Scientist: The target is a helix-turn-helix transcriptional regulator from Erysipelotrichaceae, with this sequence: MTQQKGGYMKVDVDKLNEEIQKKEWSINELAKHSGVDKSTISRLLNGRSCSVATAQSLVSALGISSKKAGSIFFGN

The starting binder is an antibody Fv: VH: QVQLVQSGAEVKKPGASVKVSCKASGYNFIRSAVHWVRQAPGQGLEWMGYINPLDGKAKYNEKFKGKATMTSDTSASTAYMELSSLRSDDTAVYYCARRPPYTGSLDYWGQGTTVTVSS VL: DIVMTQSPSTLSASVGDRVTITCKASQSIILSLAWYQQKPGKAPKLLISQASKLQSGVPSRFSGSGSGTEFTLTISSLQPDDFATYFCQQNEEKPLTFGQGTKLEIK

This is the structural model for those sequences.
């Protein structure tokens, strides 16, 4: 699925939580490693969408492959 | 109800090994890492490390690398910690505790396992 | 490692008193702080996570506050059941570290 700049991405929260658990990170640890604000992380873990840039930062920090990233963060 | 039940007290001689078990129930075992915390007699709490049942990987406090080995058996919902080359200063109560994926707090604890190392 | 320092080390108080225990971190841990209660011969019990969030089943007389490097645990009206040692713990980064504990003695 092609991601569009300026759009938002939906989040599979369960799959994202699995990746966070693999790192054994709290929200604060994830924010520290990704450079994404804790409030932004908290909102997306509660079902809010995120920007493409936010998704990319989380994917990078968590070490998620491109294939798996598309299953976690996706367009509408 | 979330419950962590640990194996019973152990008395060991210096140089021996001990393996403590921590059987989990009441939650999905693979969704939370199991952490180990020690408390020497009359002392505070000291984090030792964790085992993550999701991927079978452990991470250790540097102080306990080479002393502790943490593993899990997902089919038995059980975490283990083995202490090797025991010394008298390894005498302590050893706790297992659950850390849920993103709050960062140890929300449920086992009852503790007393390990006594005496000559 | 982040060093957690509690004060006081021992606190004596009467039933009905309001008591506070403080915890200082050697560097900012933002809100990544938990409080535990430990009674003699028992495992620690989680009281508060994220500096101020009460764990389910914990009496409302317990509260937490603070951010950054300074945190407090408050018991608004001390009960006989509150005799225990209290530990703070940071979970901002590994290794996770605990304060040295505060022993609360009830007269």

How does it sit on the target?

Colleague: It covers a short target loop, E24 to S26, and the flanking helices. Numbering runs sequentially along each chain, and binder residues are marked heavy or light. Target E24 is surrounded by heavy A33, H35, Y50 and R99 and light K94, the last two also forming salt bridges with target E29. Heavy I30, N52 and L54 meet the helix around target Q21, while heavy Y102 and light S32 and E93 reach target I27, N28 and K32, respectively. These structures come from a model, and every effect on binding is calculated from them rather than measured.

Scientist: With that as the parent sequence, how does the candidate heavy I30T/G104Y fare?

Colleague: Predicted affinity decreases sharply. In the parent, the heavy I30 backbone hydrogen-bonds to target Q21 and heavy G104 grazes target S26, but the candidate cannot be placed reliably. Tyrosine may be too bulky there, though neither swap can be blamed alone.

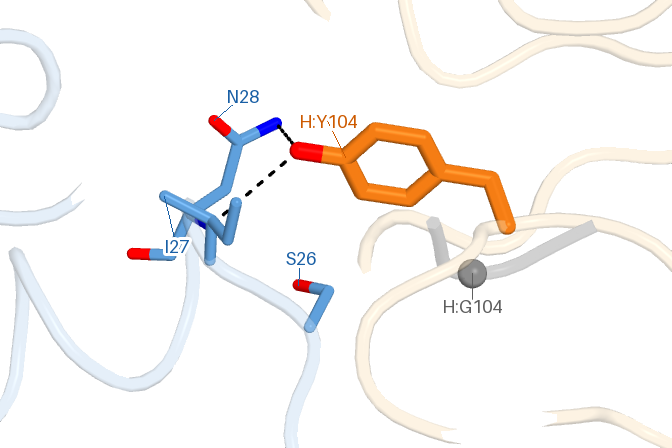
Heavy G104Y, with the old residue in gray, the new in orange, and target S26, I27 and N28 in blue. Throughout, dashed lines are the polar contacts of just the one model drawn; the discussion ignores those that don't recur across predictions.

Scientist: What about light E92D?

Colleague: Computed binding goes up, and this becomes the parent sequence. The glutamate only brushes target N28, E29 and K32, whereas aspartate rests against K32 and forms a salt bridge. The shorter side chain seems to position the same charge better.

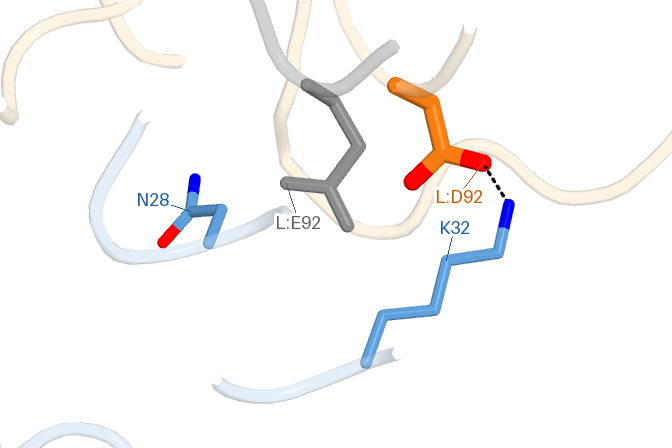
Light E92D with target N28 and K32.

Scientist: And heavy G104E?

Colleague: The calculation strongly disfavors it. Where glycine hardly meets target S26, glutamate hydrogen-bonds to S26 and N28, and heavy Y102 gains contact with target N17. Those gains don't explain the result, but fitting a charged side chain into a tight space may cost more than they return.

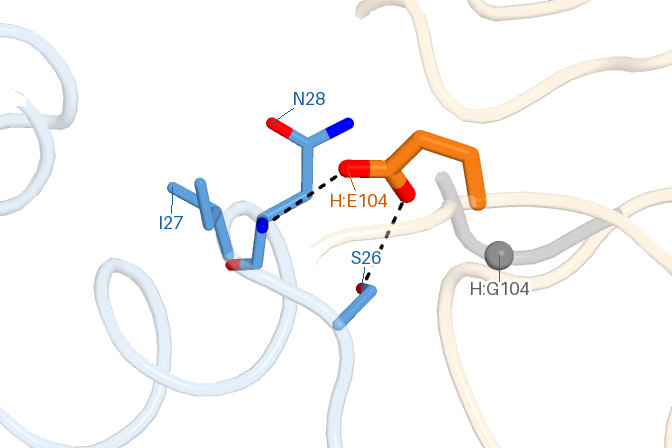
Heavy G104E with target S26, I27 and N28.

Scientist: What does heavy N52S do?

Colleague: It is expected to reduce affinity greatly. Asparagine hydrogen-bonds to both the backbone and side chain of target Q21, and with serine no dependable binding arrangement emerges. Serine is probably too short to stand in for the amide.

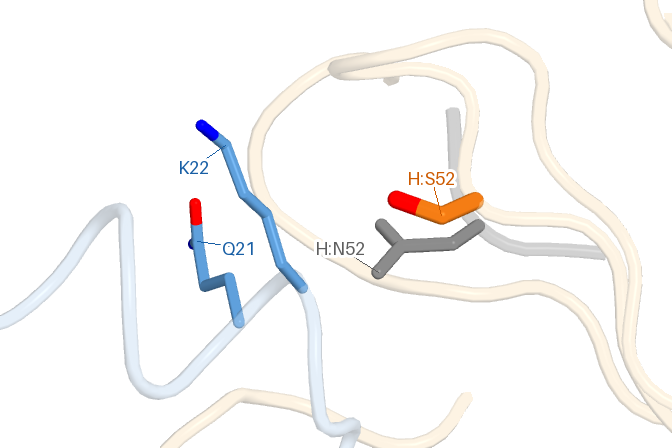
Heavy N52S with target Q21 and K22.

Scientist: How about heavy L54Y?

Colleague: Computed binding goes down steeply. Leucine lies against target E18 and Q21, while tyrosine lies against K22 and the binder shifts. Heavy N52 loses its bond to the target Q21 side chain, heavy R99 its bond to the target E24 backbone, and light D92 its packing against target K32. The disturbance appears to spread across the interface.

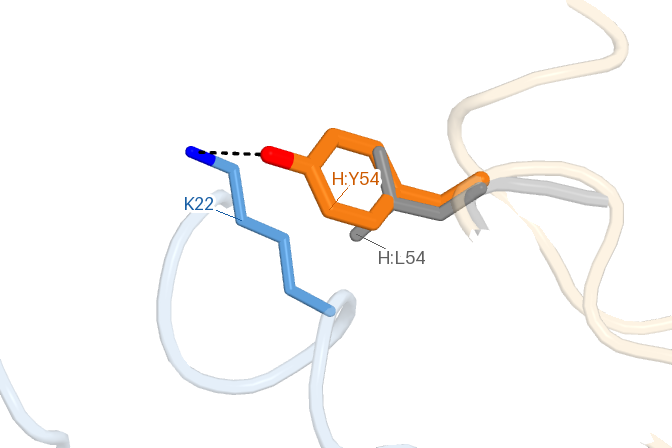
Heavy L54Y with target K22, the old binder laid onto the new pose.

Scientist: What happens with heavy A33K?

Colleague: Predicted affinity falls a long way. Alanine fits against target E24, and the lysine candidate finds no convincing placement. A positive charge beside glutamate sounds attractive, but there is probably room only for something small.

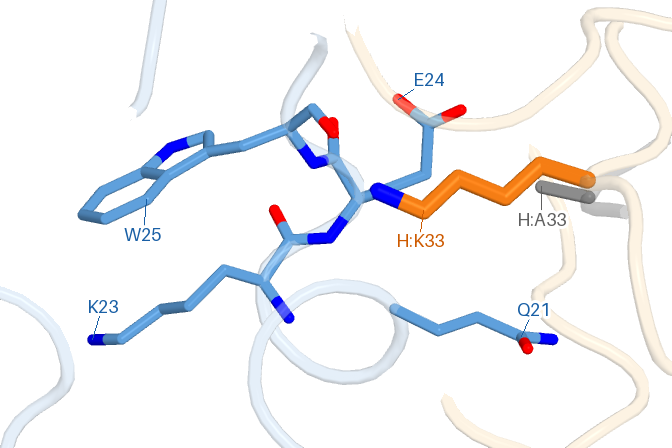
Heavy A33K laid onto the earlier design's pose, with target Q21, K23, E24 and W25.

Scientist: And the swap heavy D55H?

Colleague: It is heavily disfavored by the calculation. Aspartate only skims target K22, whereas histidine presses against it and bonds to its backbone. Meanwhile, heavy N52 loses its bond to the target Q21 side chain, and light D92 its packing with target K32. Those losses, or removing a negative charge near lysine, may outweigh the gain.

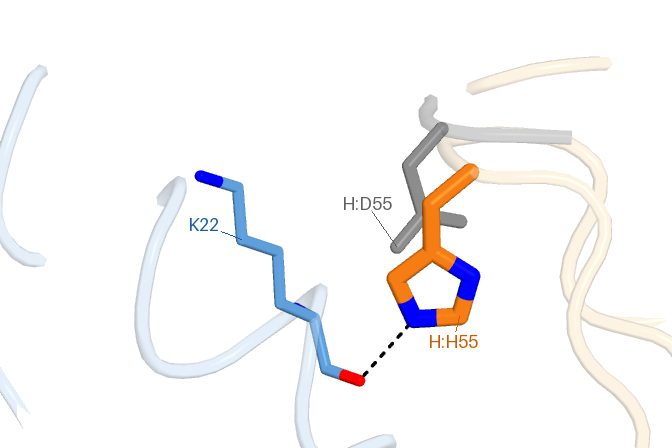
Heavy D55H with target K22.

Scientist: What about heavy Y102F/light D92S?

Colleague: Computed binding is about the same, so the parent sequence stays. Phenylalanine keeps the backbone hydrogen bond with target I27 and the packing against I27 and L45, losing the bond to N17. Serine gives up the salt bridge to target K32. Neither the hydroxyl nor that bridge looks essential, although paired swaps can mask each other.

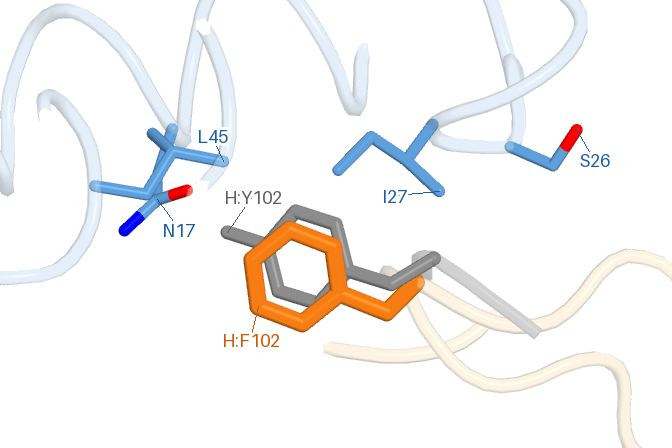
Heavy Y102F with target N17, S26, I27 and L45.

Scientist: How does heavy R31T/H35Y compare?

Colleague: Predicted affinity decreases substantially. Heavy position 31 makes only glancing contact either way. The tyrosine hydrogen-bonds to target E24 as histidine does, and adds packing, but light K94 loses its salt bridge to E24 and heavy N52 its bond to the target Q21 side chain. Crowding around E24 is plausible, though the swaps aren't separated.

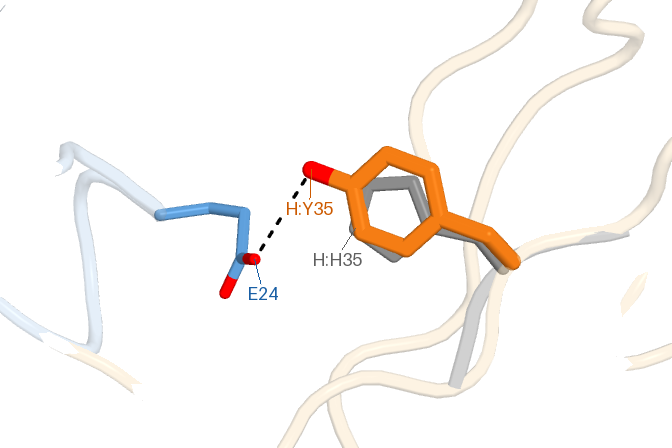
Heavy H35Y with target E24.

Scientist: And light I30D/L31N?

Colleague: This pair is expected to enhance affinity, and both swaps join the parent sequence. Neither hydrophobic residue has a lasting target contact. Now light D30 forms a salt bridge with target K38, and light N31 hydrogen-bonds to target N28. Polar side chains seem to suit this patch, though the credit can't be divided.

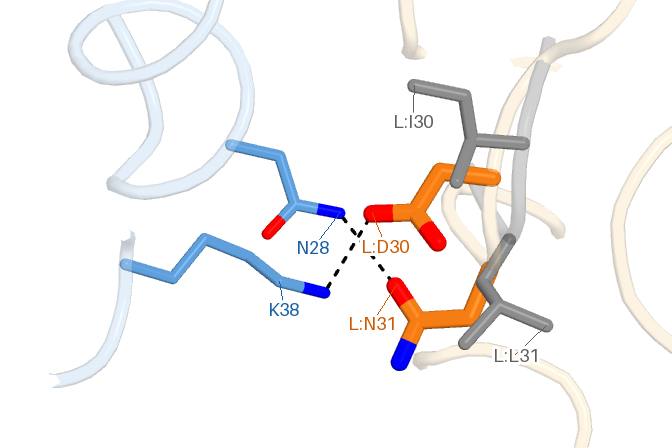
Light I30D/L31N with target N28 and K38.

Scientist: What does heavy R99K do?

Colleague: Computed binding drops sharply. Arginine forms salt bridges with target E24 and E29 and bonds to the E24 backbone, while lysine keeps only the E24 bridge. Charge alone seems insufficient: arginine's broad guanidinium group can reach several partners at once.

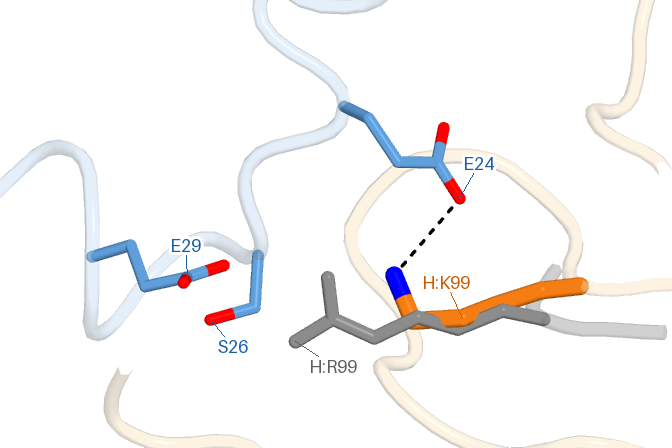
Heavy R99K with target E24, S26 and E29.

Scientist: How about the candidate heavy V34L/light D92Y?

Colleague: The calculation has no real preference, and the parent sequence stands. Heavy position 34 makes no stable target contact with either residue. Light Y92 lacks the salt bridge to target K32, but still lies against it and adds a hydrogen bond through its own backbone, which may compensate.

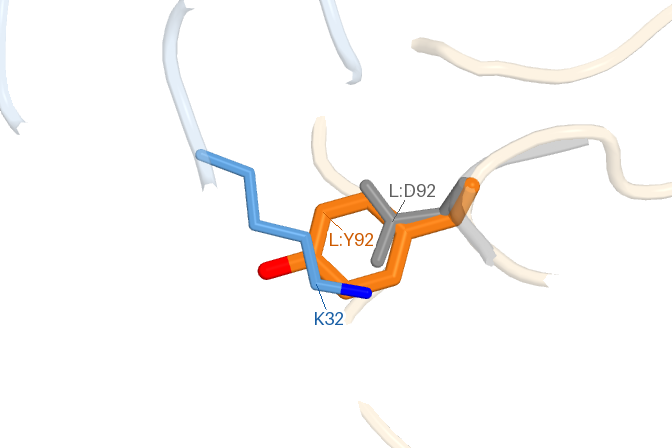
Light D92Y with target K32.

Scientist: And heavy D55E?

Colleague: Predicted affinity is essentially unchanged, so the swap isn't kept. The longer glutamate rests against target K22, which aspartate scarcely reaches. As with histidine, closer contact brings no benefit, but keeping the acid appears to be tolerated.

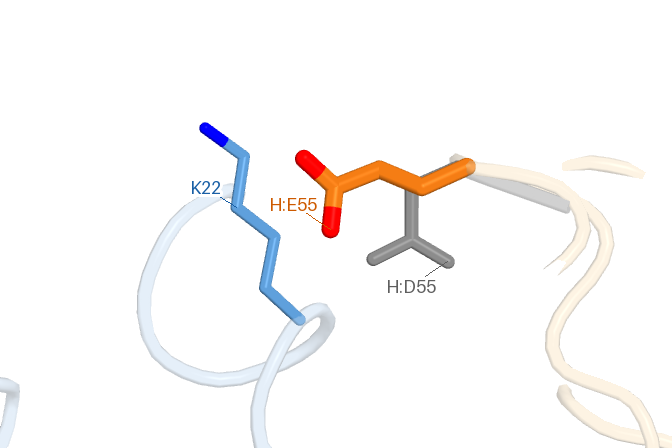
Heavy D55E with target K22.

Scientist: What about heavy L54F?

Colleague: Computed binding holds level, and leucine stays. Phenylalanine preserves the packing against target E18 and Q21 and adds K22. Since a ring fits, tyrosine's trouble may come from its hydroxyl.

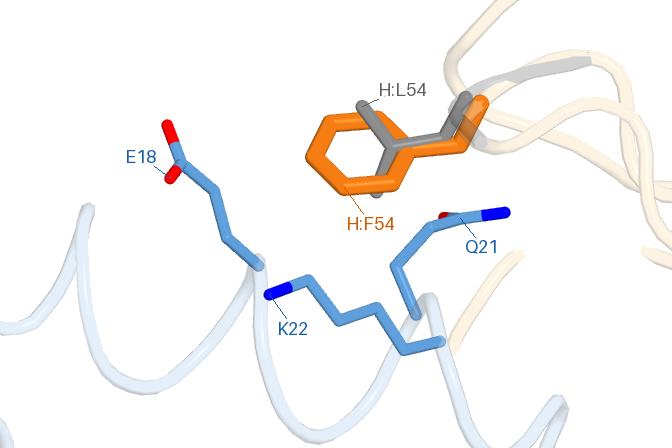
Heavy L54F with target E18, Q21 and K22.

Scientist: How does light K94P fare?

Colleague: It is expected to reduce affinity. In the parent sequence, lysine bonds to the target E24 backbone and forms a salt bridge with E29. Proline, with neither a charge nor a hydrogen-bond donor, merely grazes E29, which likely explains the decline.

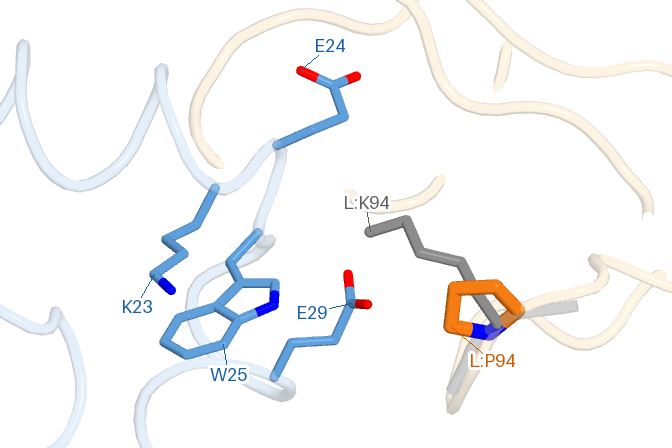
Light K94P with target K23, E24, W25 and E29.

Scientist: And heavy Y50R?

Colleague: Predicted affinity stays about where it is, as does the parent sequence. Arginine keeps the packing against target E24 and adds a salt bridge. However, heavy N52 loses its bond to the target Q21 side chain and heavy L54 its contact with target E18, so gains and losses may cancel.

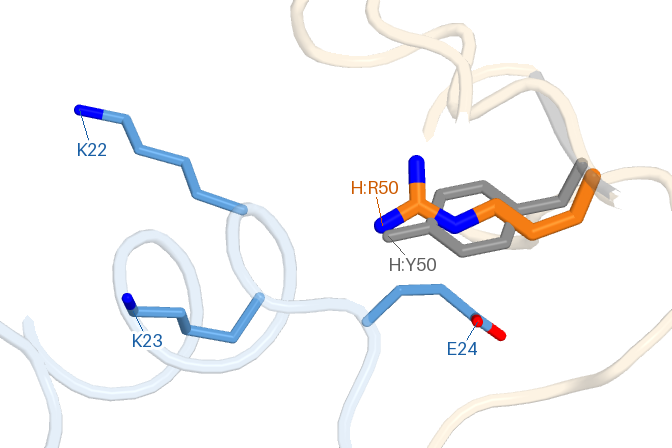
Heavy Y50R with target K22, K23 and E24.

Scientist: What happens with heavy G104K?

Colleague: The calculation disfavors it by a wide margin. Glycine's faint contact with target S26 gives way to lysine lying against I27, and light D92 gains a bond to target N28. But heavy R99 loses its bridge to target E29, and heavy Y102 its bonds to target N17 and the I27 backbone. With either charge faring badly here, size or backbone flexibility is the likelier issue.

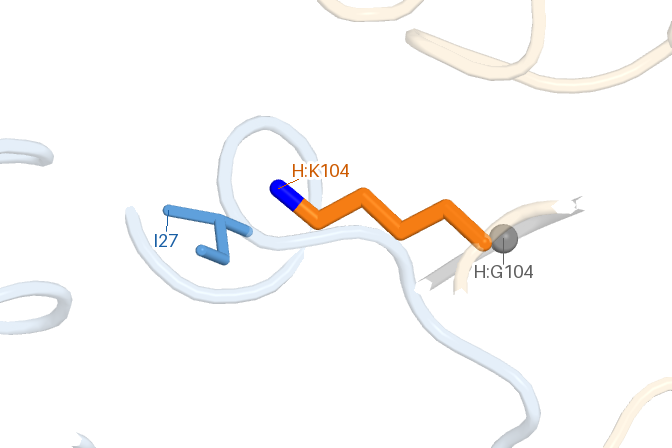
Heavy G104K with target I27, the old binder laid onto the new pose.

Scientist: How about heavy P100N?

Colleague: Predicted affinity increases, and the swap enters the parent sequence. Neither residue contacts the target consistently, and heavy Y102 actually loses its bond to target N17 and its packing against L45, so the contacts don't explain the gain. Removing proline may let the loop settle differently.

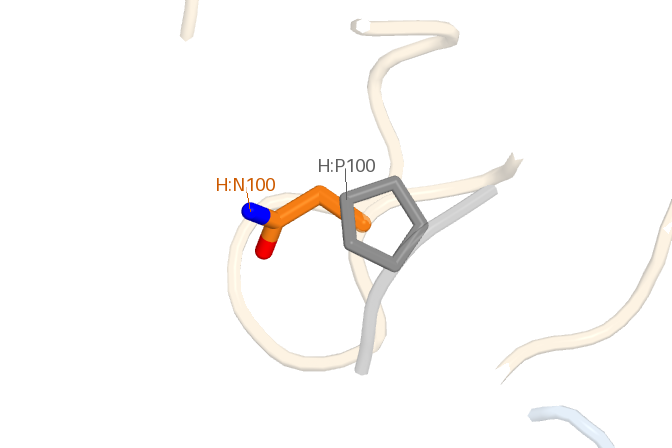
Heavy P100N, with no target residue close enough to be drawn.

Scientist: Which candidate comes out best overall?

Colleague: The one carrying heavy P100N and light I30D/L31N/E92D. Its computed binding is far above that of the start, and its interface is predicted with confidence. Its sequence is: VH: QVQLVQSGAEVKKPGASVKVSCKASGYNFIRSAVHWVRQAPGQGLEWMGYINPLDGKAKYNEKFKGKATMTSDTSASTAYMELSSLRSDDTAVYYCARRNPYTGSLDYWGQGTTVTVSS VL: DIVMTQSPSTLSASVGDRVTITCKASQSIDNSLAWYQQKPGKAPKLLISQASKLQSGVPSRFSGSGSGTEFTLTISSLQPDDFATYFCQQNDEKPLTFGQGTKLEIK

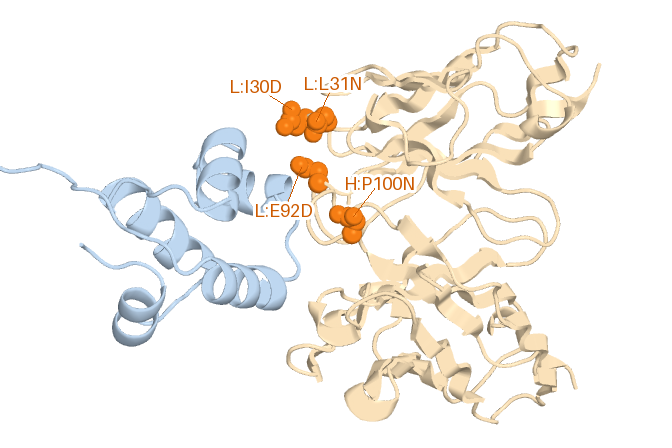
The whole final complex, with the target in pale blue, the binder in pale orange, and side chains that differ from the start as orange spheres.

Scientist: So what does this target want from a binder?

Colleague: The predictions favor a positive center facing target E24 and E29, with arginine at heavy 99 and lysine at light 94, supported by a small heavy A33 and the hydrogen bond from heavy H35. Around target Q21, they favor the amide of heavy N52 and a nonpolar leucine or phenylalanine at heavy 54, with an acid at heavy 55. An aromatic residue at heavy 102 covers target I27 and pairs with its backbone.

Toward target N28, K32 and K38, they favor acidic and polar partners, such as light D30 and N31 together. At light 92, aspartate is preferred to glutamate, though serine and tyrosine are tolerated in paired swaps. Away from direct contact, asparagine is preferred to proline at heavy 100.

The swaps to avoid are those that put long side chains at heavy 33 or 104, tyrosine at heavy 54 or histidine at heavy 55, or that strip the polar contacts of heavy N52, heavy R99 or light K94. In these predictions, a new local contact brings no advantage when it unsettles the network around target Q21, E24 and E29.